# An antibody Fv against the PRC barrel of RimM

The surface our binder covers is a set of strands bearing hydrophobic side chains, bordered by loops with acidic and aromatic residues. It belongs to the PRC barrel domain of ribosome maturation factor RimM from Neisseria gonorrhoeae.

Here is the target: EDEYYWADLVGMTVVNKDDTVLGKVSNLMETGANDVLMIDGEHGQILIPFVSQYIETVDTGSKTITADWGLDY

And the starting Fv: VH: QVQLQESGPGLVKPSETLSLTCTVSGSISKHDYWHWVRQPPGKGLEGLGVIMPEDAAYYNSALMSRVTISKDNSKSQVSLKMSSLTAADTAVYYCARAGSYGLMDVWGQGTTVTVSS VL: DIQMTQSPSSLSASLGDRVTISCSASQGINKYLNWYQQKPDGTVKLLIYYTSNLASGVPSRFSGSGSGTDYTLTISSLQPEDIATYYCQQPLLLTLTFGGGTKLEIK

The two are predicted to dock like this:
Amino acid sequence: EDEYYWADLVGMTVVNKDDTVLGKVSNLMETGANDVLMIDGEHGQILIPFVSQYIETVDTGSKTITADWGLDY
Amino acid sequence: QVQLQESGPGLVKPSETLSLTCTVSGSISKHDYWHWVRQPPGKGLEGLGVIMPEDAAYYNSALMSRVTISKDNSKSQVSLKMSSLTAADTAVYYCARAGSYGLMDVWGQGTTVTVSS
Amino acid sequence: DIQMTQSPSSLSASLGDRVTISCSASQGINKYLNWYQQKPDGTVKLLIYYTSNLASGVPSRFSGSGSGTDYTLTISSLQPEDIATYYCQQPLLLTLTFGGGTKLEIK
Repeated sequence: EDEYYWADLVGMTVVNKDDTVLGKVSNLMETGANDVLMIDGEHGQILIPFVSQYIETVDTGSKTITADWGLDY
Repeated sequence: QVQLQESGPGLVKPSETLSLTCTVSGSISKHDYWHWVRQPPGKGLEGLGVIMPEDAAYYNSALMSRVTISKDNSKSQVSLKMSSLTAADTAVYYCARAGSYGLMDVWGQGTTVTVSS
Repeated sequence: DIQMTQSPSSLSASLGDRVTISCSASQGINKYLNWYQQKPDGTVKLLIYYTSNLASGVPSRFSGSGSGTDYTLTISSLQPEDIATYYCQQPLLLTLTFGGGTKLEIK
């Protein structure tokens, strides 16, 4: 995770553990401690900290990130 | 139903450090972001910063040297500290919850802080 | 940083009027634009998110539109409870950037 370049992550599809597509990574943001994925979602932007607590897998082959994240709308 | 209540001293002296607490009641999601926003008298809303679910914070660039935001999930509290106060820091201070889309959909009532000798 | 400019800064209108408030960003914000309503007592509520989606409980007389740098909030038929100050806000860089506000009064 900390060995990925931002350019490799932008454009990847983010899904949650229930196979719901959350959106595509549009950018990352530095916070000093961790990077945050900025994800273009269907109803707005989603921000997910790029840390093992929330990021399950990063599959560069399928260009898919699986995240432990839910939507509360 | 989430409810937020700000608390703090109300009156503080210049050069001192402001310490405010936002107490959260109701359900708290591990995806919640917490904002501090202030409003000086007669002026608009100004974002101070946000603390993320994993405790990293991001601050307004004009204020980042003086502002610290922290949280304690076990106490359902979000805290703001602001050092080196001047009269310009007199404002109503709000905390707000942002959910999974980053929407500040729950706001506290605000607490007035006056910085005066 | 992205600067948000609202116009007008204040507005007086009659009950039943169609009211339009503008918000302009210093660069494209890709429809990531929210509107907040602050009542005279200081209470702040989310009104519209992602340019055009109404928040829960918001009356249908409110609508939002826009793209790129230029966004609008419209009230189709002004009601007495719409007396408030309206703020646009873009959530990039974690919602630290609000417009200057538009104070709406009813004649």

All the structures and shifts in binding we discuss come from calculation, not experiment. Numbering runs sequentially along each chain, without an antibody scheme. Binder residues carry VH or VL, and the rest are the target's. Each mutant is built on and compared with the working design, the best so far.

## Around P49 and D72

We begin with VH E54P, in CDR-H2, where the glutamate rests against P49. The change is predicted to be neutral, so we keep the starting design. Proline only grazes Q53 and Y54, suggesting that the glutamate contributes little.

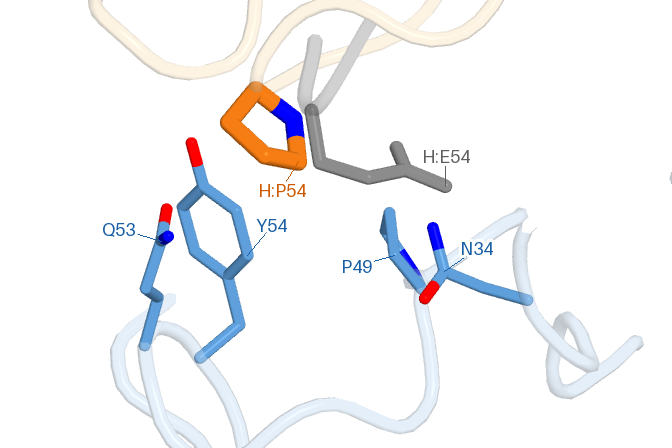
VH E54P near P49, Q53 and Y54, with the old side chain gray, the new one orange and the target blue. Each close-up shows one of several predicted models, with close polar atoms joined by dashes; the description keeps to bonds found in a majority of the models.

Next is VH S100K, in CDR-H3. The serine lies against L71 and hydrogen-bonds to both the backbone and side chain of D72. This mutant ranks lower, and no reliable pose emerges. Lysine complements the aspartate's charge, but probably cannot reproduce serine's short-range bonds.

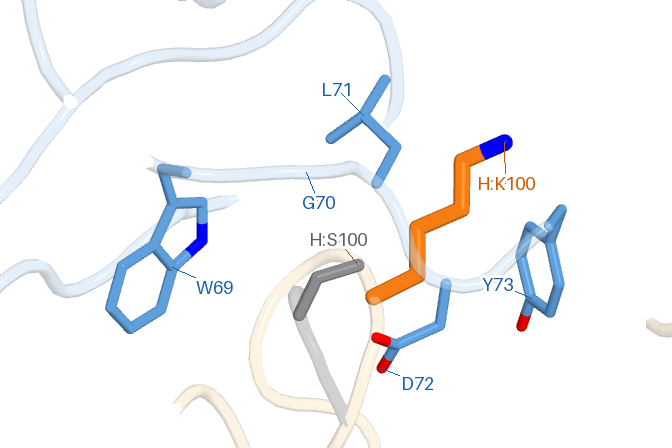
VH S100K beside L71 and D72.

Now VH E54P returns with VL L92G, in CDR-L3. The glutamate touches P49, while the leucine brushes M38 and Q45. We get a predicted gain, and both changes enter the working design. Proline now packs against Q53 and Y54, VH P53 reaches W69, and CDR-H3 picks up Y73. Since proline alone was neutral, the glycine or the combination seems responsible, perhaps by letting the Fv settle closer.

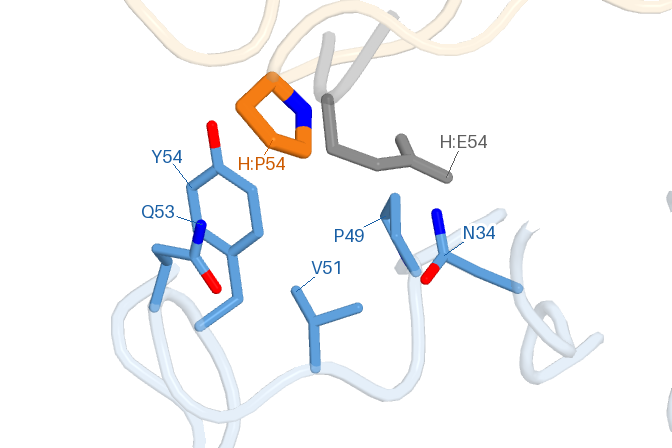
VH E54P with P49, Q53 and Y54.

## The H43 loop and the neighboring strand

VH G99L replaces a CDR-H3 glycine that skims D72, and VL Y50V a CDR-L2 tyrosine lying on H43 and G44. The calculation strongly disfavors the pair and finds no dependable pose. Crowding in CDR-H3 or lost aromatic packing could be responsible.

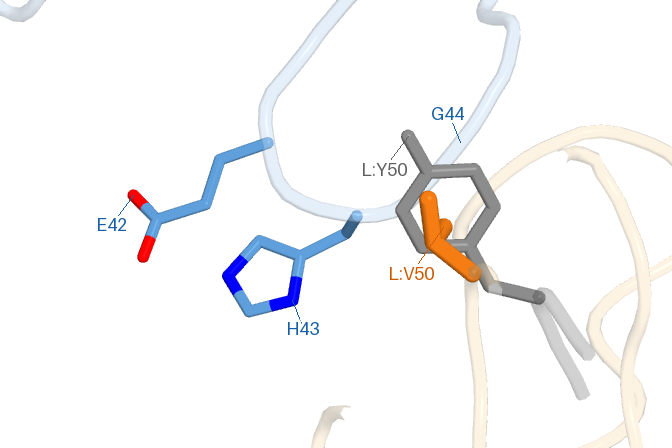
VL Y50V beside E42, H43 and G44.

Consider VH S100R with VL Y32W. The serine bonds to D72, and the CDR-L1 tyrosine bonds to D40 while covering G44 and Q45. The predicted loss is large. Arginine packs against L71 and Y73, and tryptophan against D40, G44 and Q45, but neither retains those hydrogen bonds. Extra bulk seems a poor substitute.

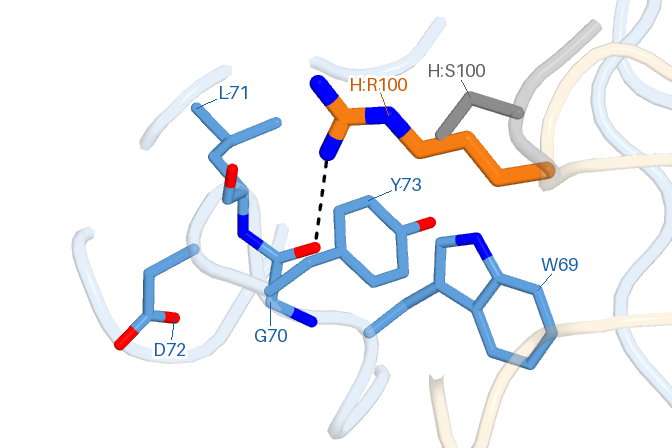
VH S100R with L71, D72 and Y73.

VH Y33S comes with VH G99M. The CDR-H1 tyrosine sits on L47 and W69 and bonds to the L47 backbone, and the glycine lies by D72. This mutant ranks far lower. Serine makes no lasting contact, and although methionine reaches D72 and Y73, VH S100 loses a backbone bond to D72. Both changes plausibly hurt.

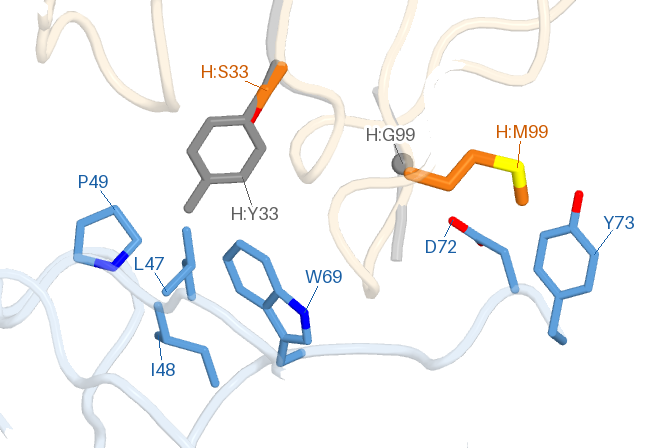
VH Y33S and VH G99M with L47, W69, D72 and Y73.

We then combine VH P53V, where proline touches Y54 and W69, with VL Y50T, where tyrosine covers H43 and G44. Together they are predicted to weaken binding. Valine keeps only Y54, threonine bonds to H43 but leaves G44, and VL Y32 loses its bond to D40. The new polar contact apparently cannot repay these losses.

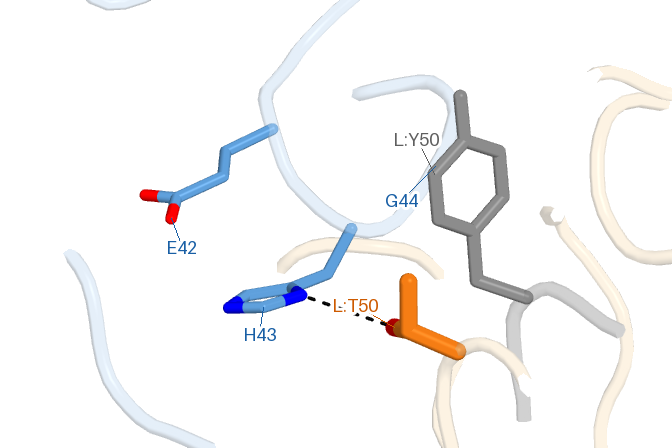
VL Y50T near H43 and G44.

VH Y33D replaces the ring on L47 and W69, while VL Y49I replaces a framework tyrosine touching Y73. A large loss is predicted, with no trustworthy pose. Aspartate, like serine, is probably too short and polar for this hydrophobic patch, though neither is tested alone.

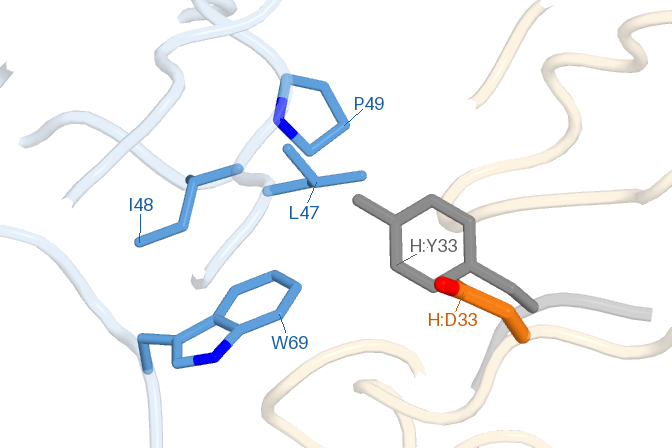
VH Y33D beside L47 and W69.

## CDR-H3 and the flanking loops

Take VH G99F and VH S100I, at the glycine near D72 and the serine bonded to it. The pair is predicted to be strongly deleterious. Both new side chains find Y73, and isoleucine also meets Q45, but the D72 bonds vanish and VH Y101 leaves H43 and G44. Larger residues appear to displace the loop.

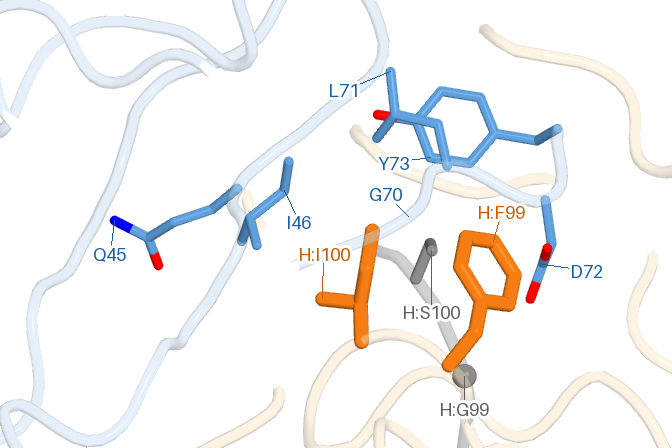
VH G99F and VH S100I with Q45, D72 and Y73.

VH M52F changes a CDR-H2 methionine resting on T31, and VH G99R the glycine beside D72. The mutant falls far down the ranking. Without a credible pose, contacts cannot tell us why, though both changes add bulk.

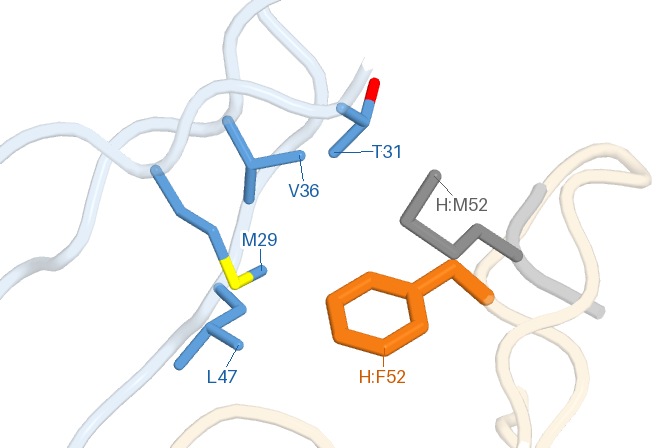
VH M52F among M29, T31, V36 and L47.

VH G99H alters that same glycine, alongside VL L94S, whose leucine contacts M29. Binding is predicted to weaken sharply, and the pose is again uncertain. We may be crowding CDR-H3, giving up hydrophobic contact in CDR-L3, or both.

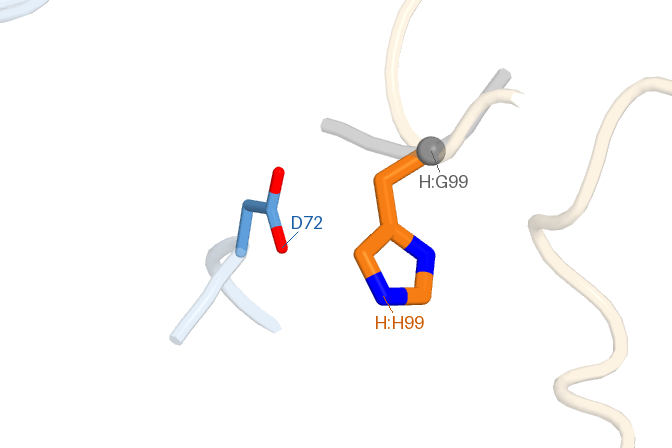
VH G99H next to D72.

Now we try VH H31E with VL N53R. The CDR-H1 histidine touches Y54 and W69 and bonds to the backbones of D68 and G70, while the CDR-L2 asparagine hardly reaches H43. The calculation favors this pair, and we carry both forward. Glutamate keeps W69 and the G70 bond, arginine packs against and bonds to H43, and VH K30 gains a bond to the D68 backbone. Arginine's reach and charge may suit this acidic loop, but we cannot divide the credit.

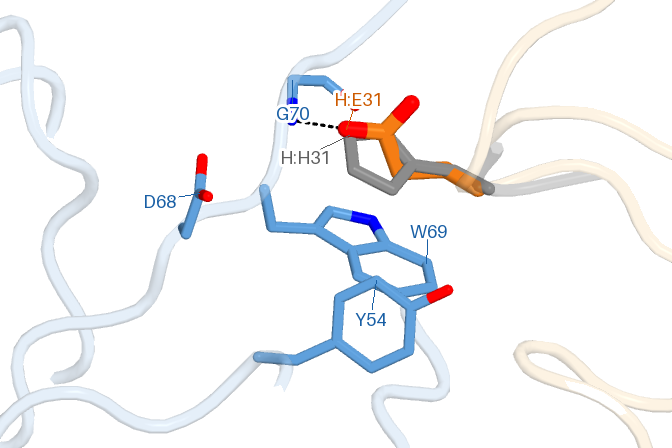
VH H31E with Y54, D68, W69 and G70.

VH Y101F removes the hydroxyl from a ring touching H43, G44, I46 and Y73, while VL Y50W enlarges the ring on H43 and G44. The result is a large predicted loss. Phenylalanine keeps its neighbors and adds L71, but tryptophan loses H43, and VH S100 lets go of L71 and a bond to D72. Even aromatic replacements may upset the fit.

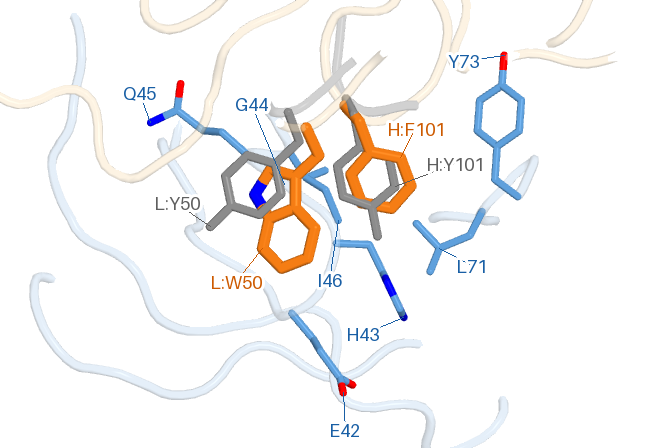
VH Y101F and VL Y50W with H43, G44, I46 and L71.

## The base of CDR-H3 and the periphery

VH A98R alters an alanine with no consistent target contact. It is predicted to strengthen binding and joins the working design. Arginine lies along L47 and bonds to the Q45 backbone, while VH R97 forms a salt bridge with D72. Its long stem and polar tip seem to suit this strand, outweighing lost contacts at VH Y101 and VL Y32.

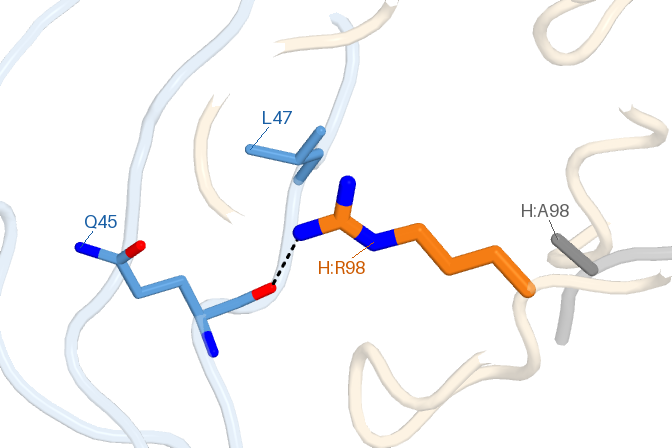
VH A98R with Q45 and L47.

Next, VH A56I replaces a CDR-H2 alanine grazing A33, and VH G99R the glycine by D72. This mutant ranks much lower. Isoleucine meets N34 and the new arginine pairs with D72, but VH R97 loses that salt bridge and VH R98 its Q45 bond. The new charge pair seems to come at its neighbors' expense.

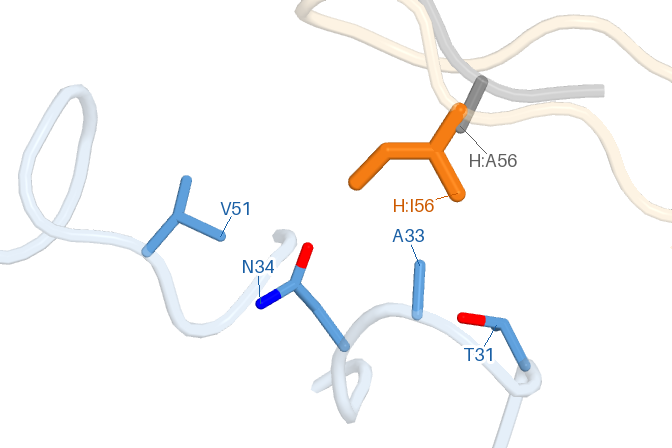
VH A56I near T31, A33 and N34.

VH R97H tests the arginine paired with D72. The change is predicted to be deleterious. Histidine scarcely reaches D72, and the bond from VH R98 to Q45 also disappears. Length and positive charge probably both matter here.

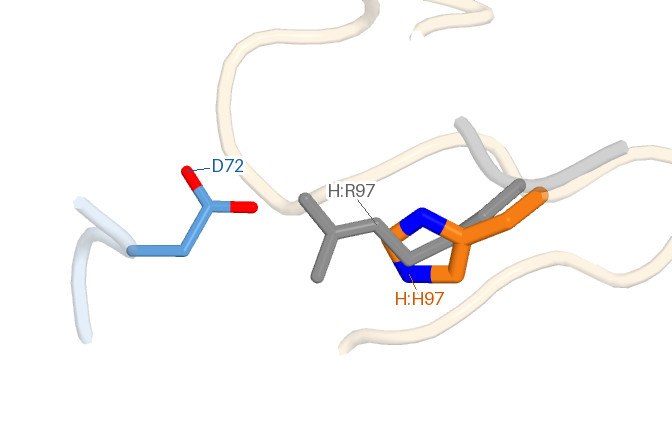
VH R97H beside D72.

VH S29Y changes a CDR-H1 serine with no regular target contact, and VL P91S a CDR-L3 proline brushing Q45. The pair is heavily disfavored by the calculation. Tyrosine finds no partner, serine only skims M29, and the pose shifts. CDR-H3 gains bonds to Q45 and D40, but VH K30 loses Y54 and its bond to the D68 backbone. Altered loop shape could explain the movement.

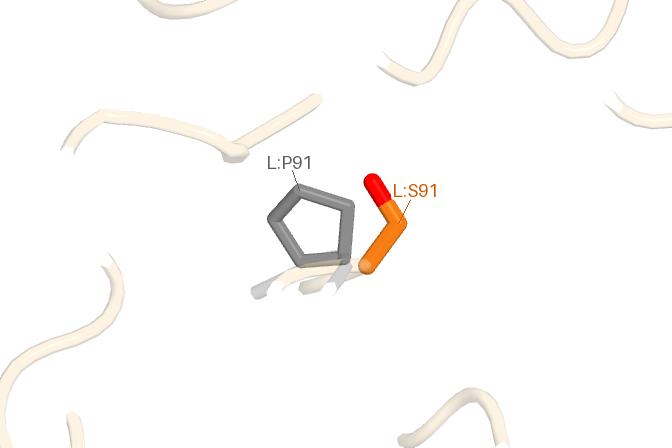
VL P91S, with the old binder laid onto the new pose and no target residue close enough to draw.

## What this surface asks for

The best design carries VH H31E, VH E54P, VH A98R, VL N53R and VL L92G. It ranks far above the start, with a confidently predicted interface.

Its sequence is: VH: QVQLQESGPGLVKPSETLSLTCTVSGSISKEDYWHWVRQPPGKGLEGLGVIMPPDAAYYNSALMSRVTISKDNSKSQVSLKMSSLTAADTAVYYCARRGSYGLMDVWGQGTTVTVSS VL: DIQMTQSPSSLSASLGDRVTISCSASQGINKYLNWYQQKPDGTVKLLIYYTSRLASGVPSRFSGSGSGTDYTLTISSLQPEDIATYYCQQPGLLTLTFGGGTKLEIK

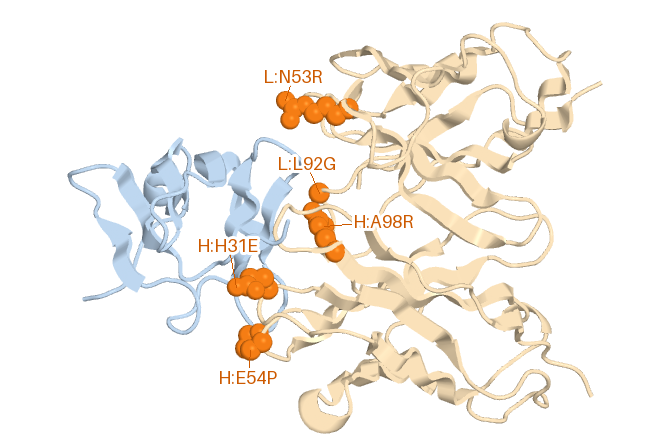
The final complex, with the target pale blue, the binder pale orange and side chains that differ from the start as orange spheres.

The predictions favor arginine at VH 97 for D72, arginine at VH 98 for Q45 and L47, and a small hydrogen-bonding serine at VH 100. These have support from single changes. Evidence from pairs favors tyrosine at VH 33 on L47, tyrosines at VH 101, VL 32 and VL 50 around the H43 loop, and glycine at VL 92, whose backbone now bonds to Q45. Glutamate at VH 31 and arginine at VL 53 are favored together, the latter now bonding to the E42 backbone. In the final model, VH K30 holds D68 and Y54, prolines at VH 53 and 54 cover Y54, and VL L94 meets M29 and L47.

The calculations argue against enlarging VH S100, shrinking VH Y33, or replacing VH G99, although that glycine is only ever changed alongside another residue. On this acidic target, positive charge is favored where it fits without disturbing the hydrogen bonds already in place.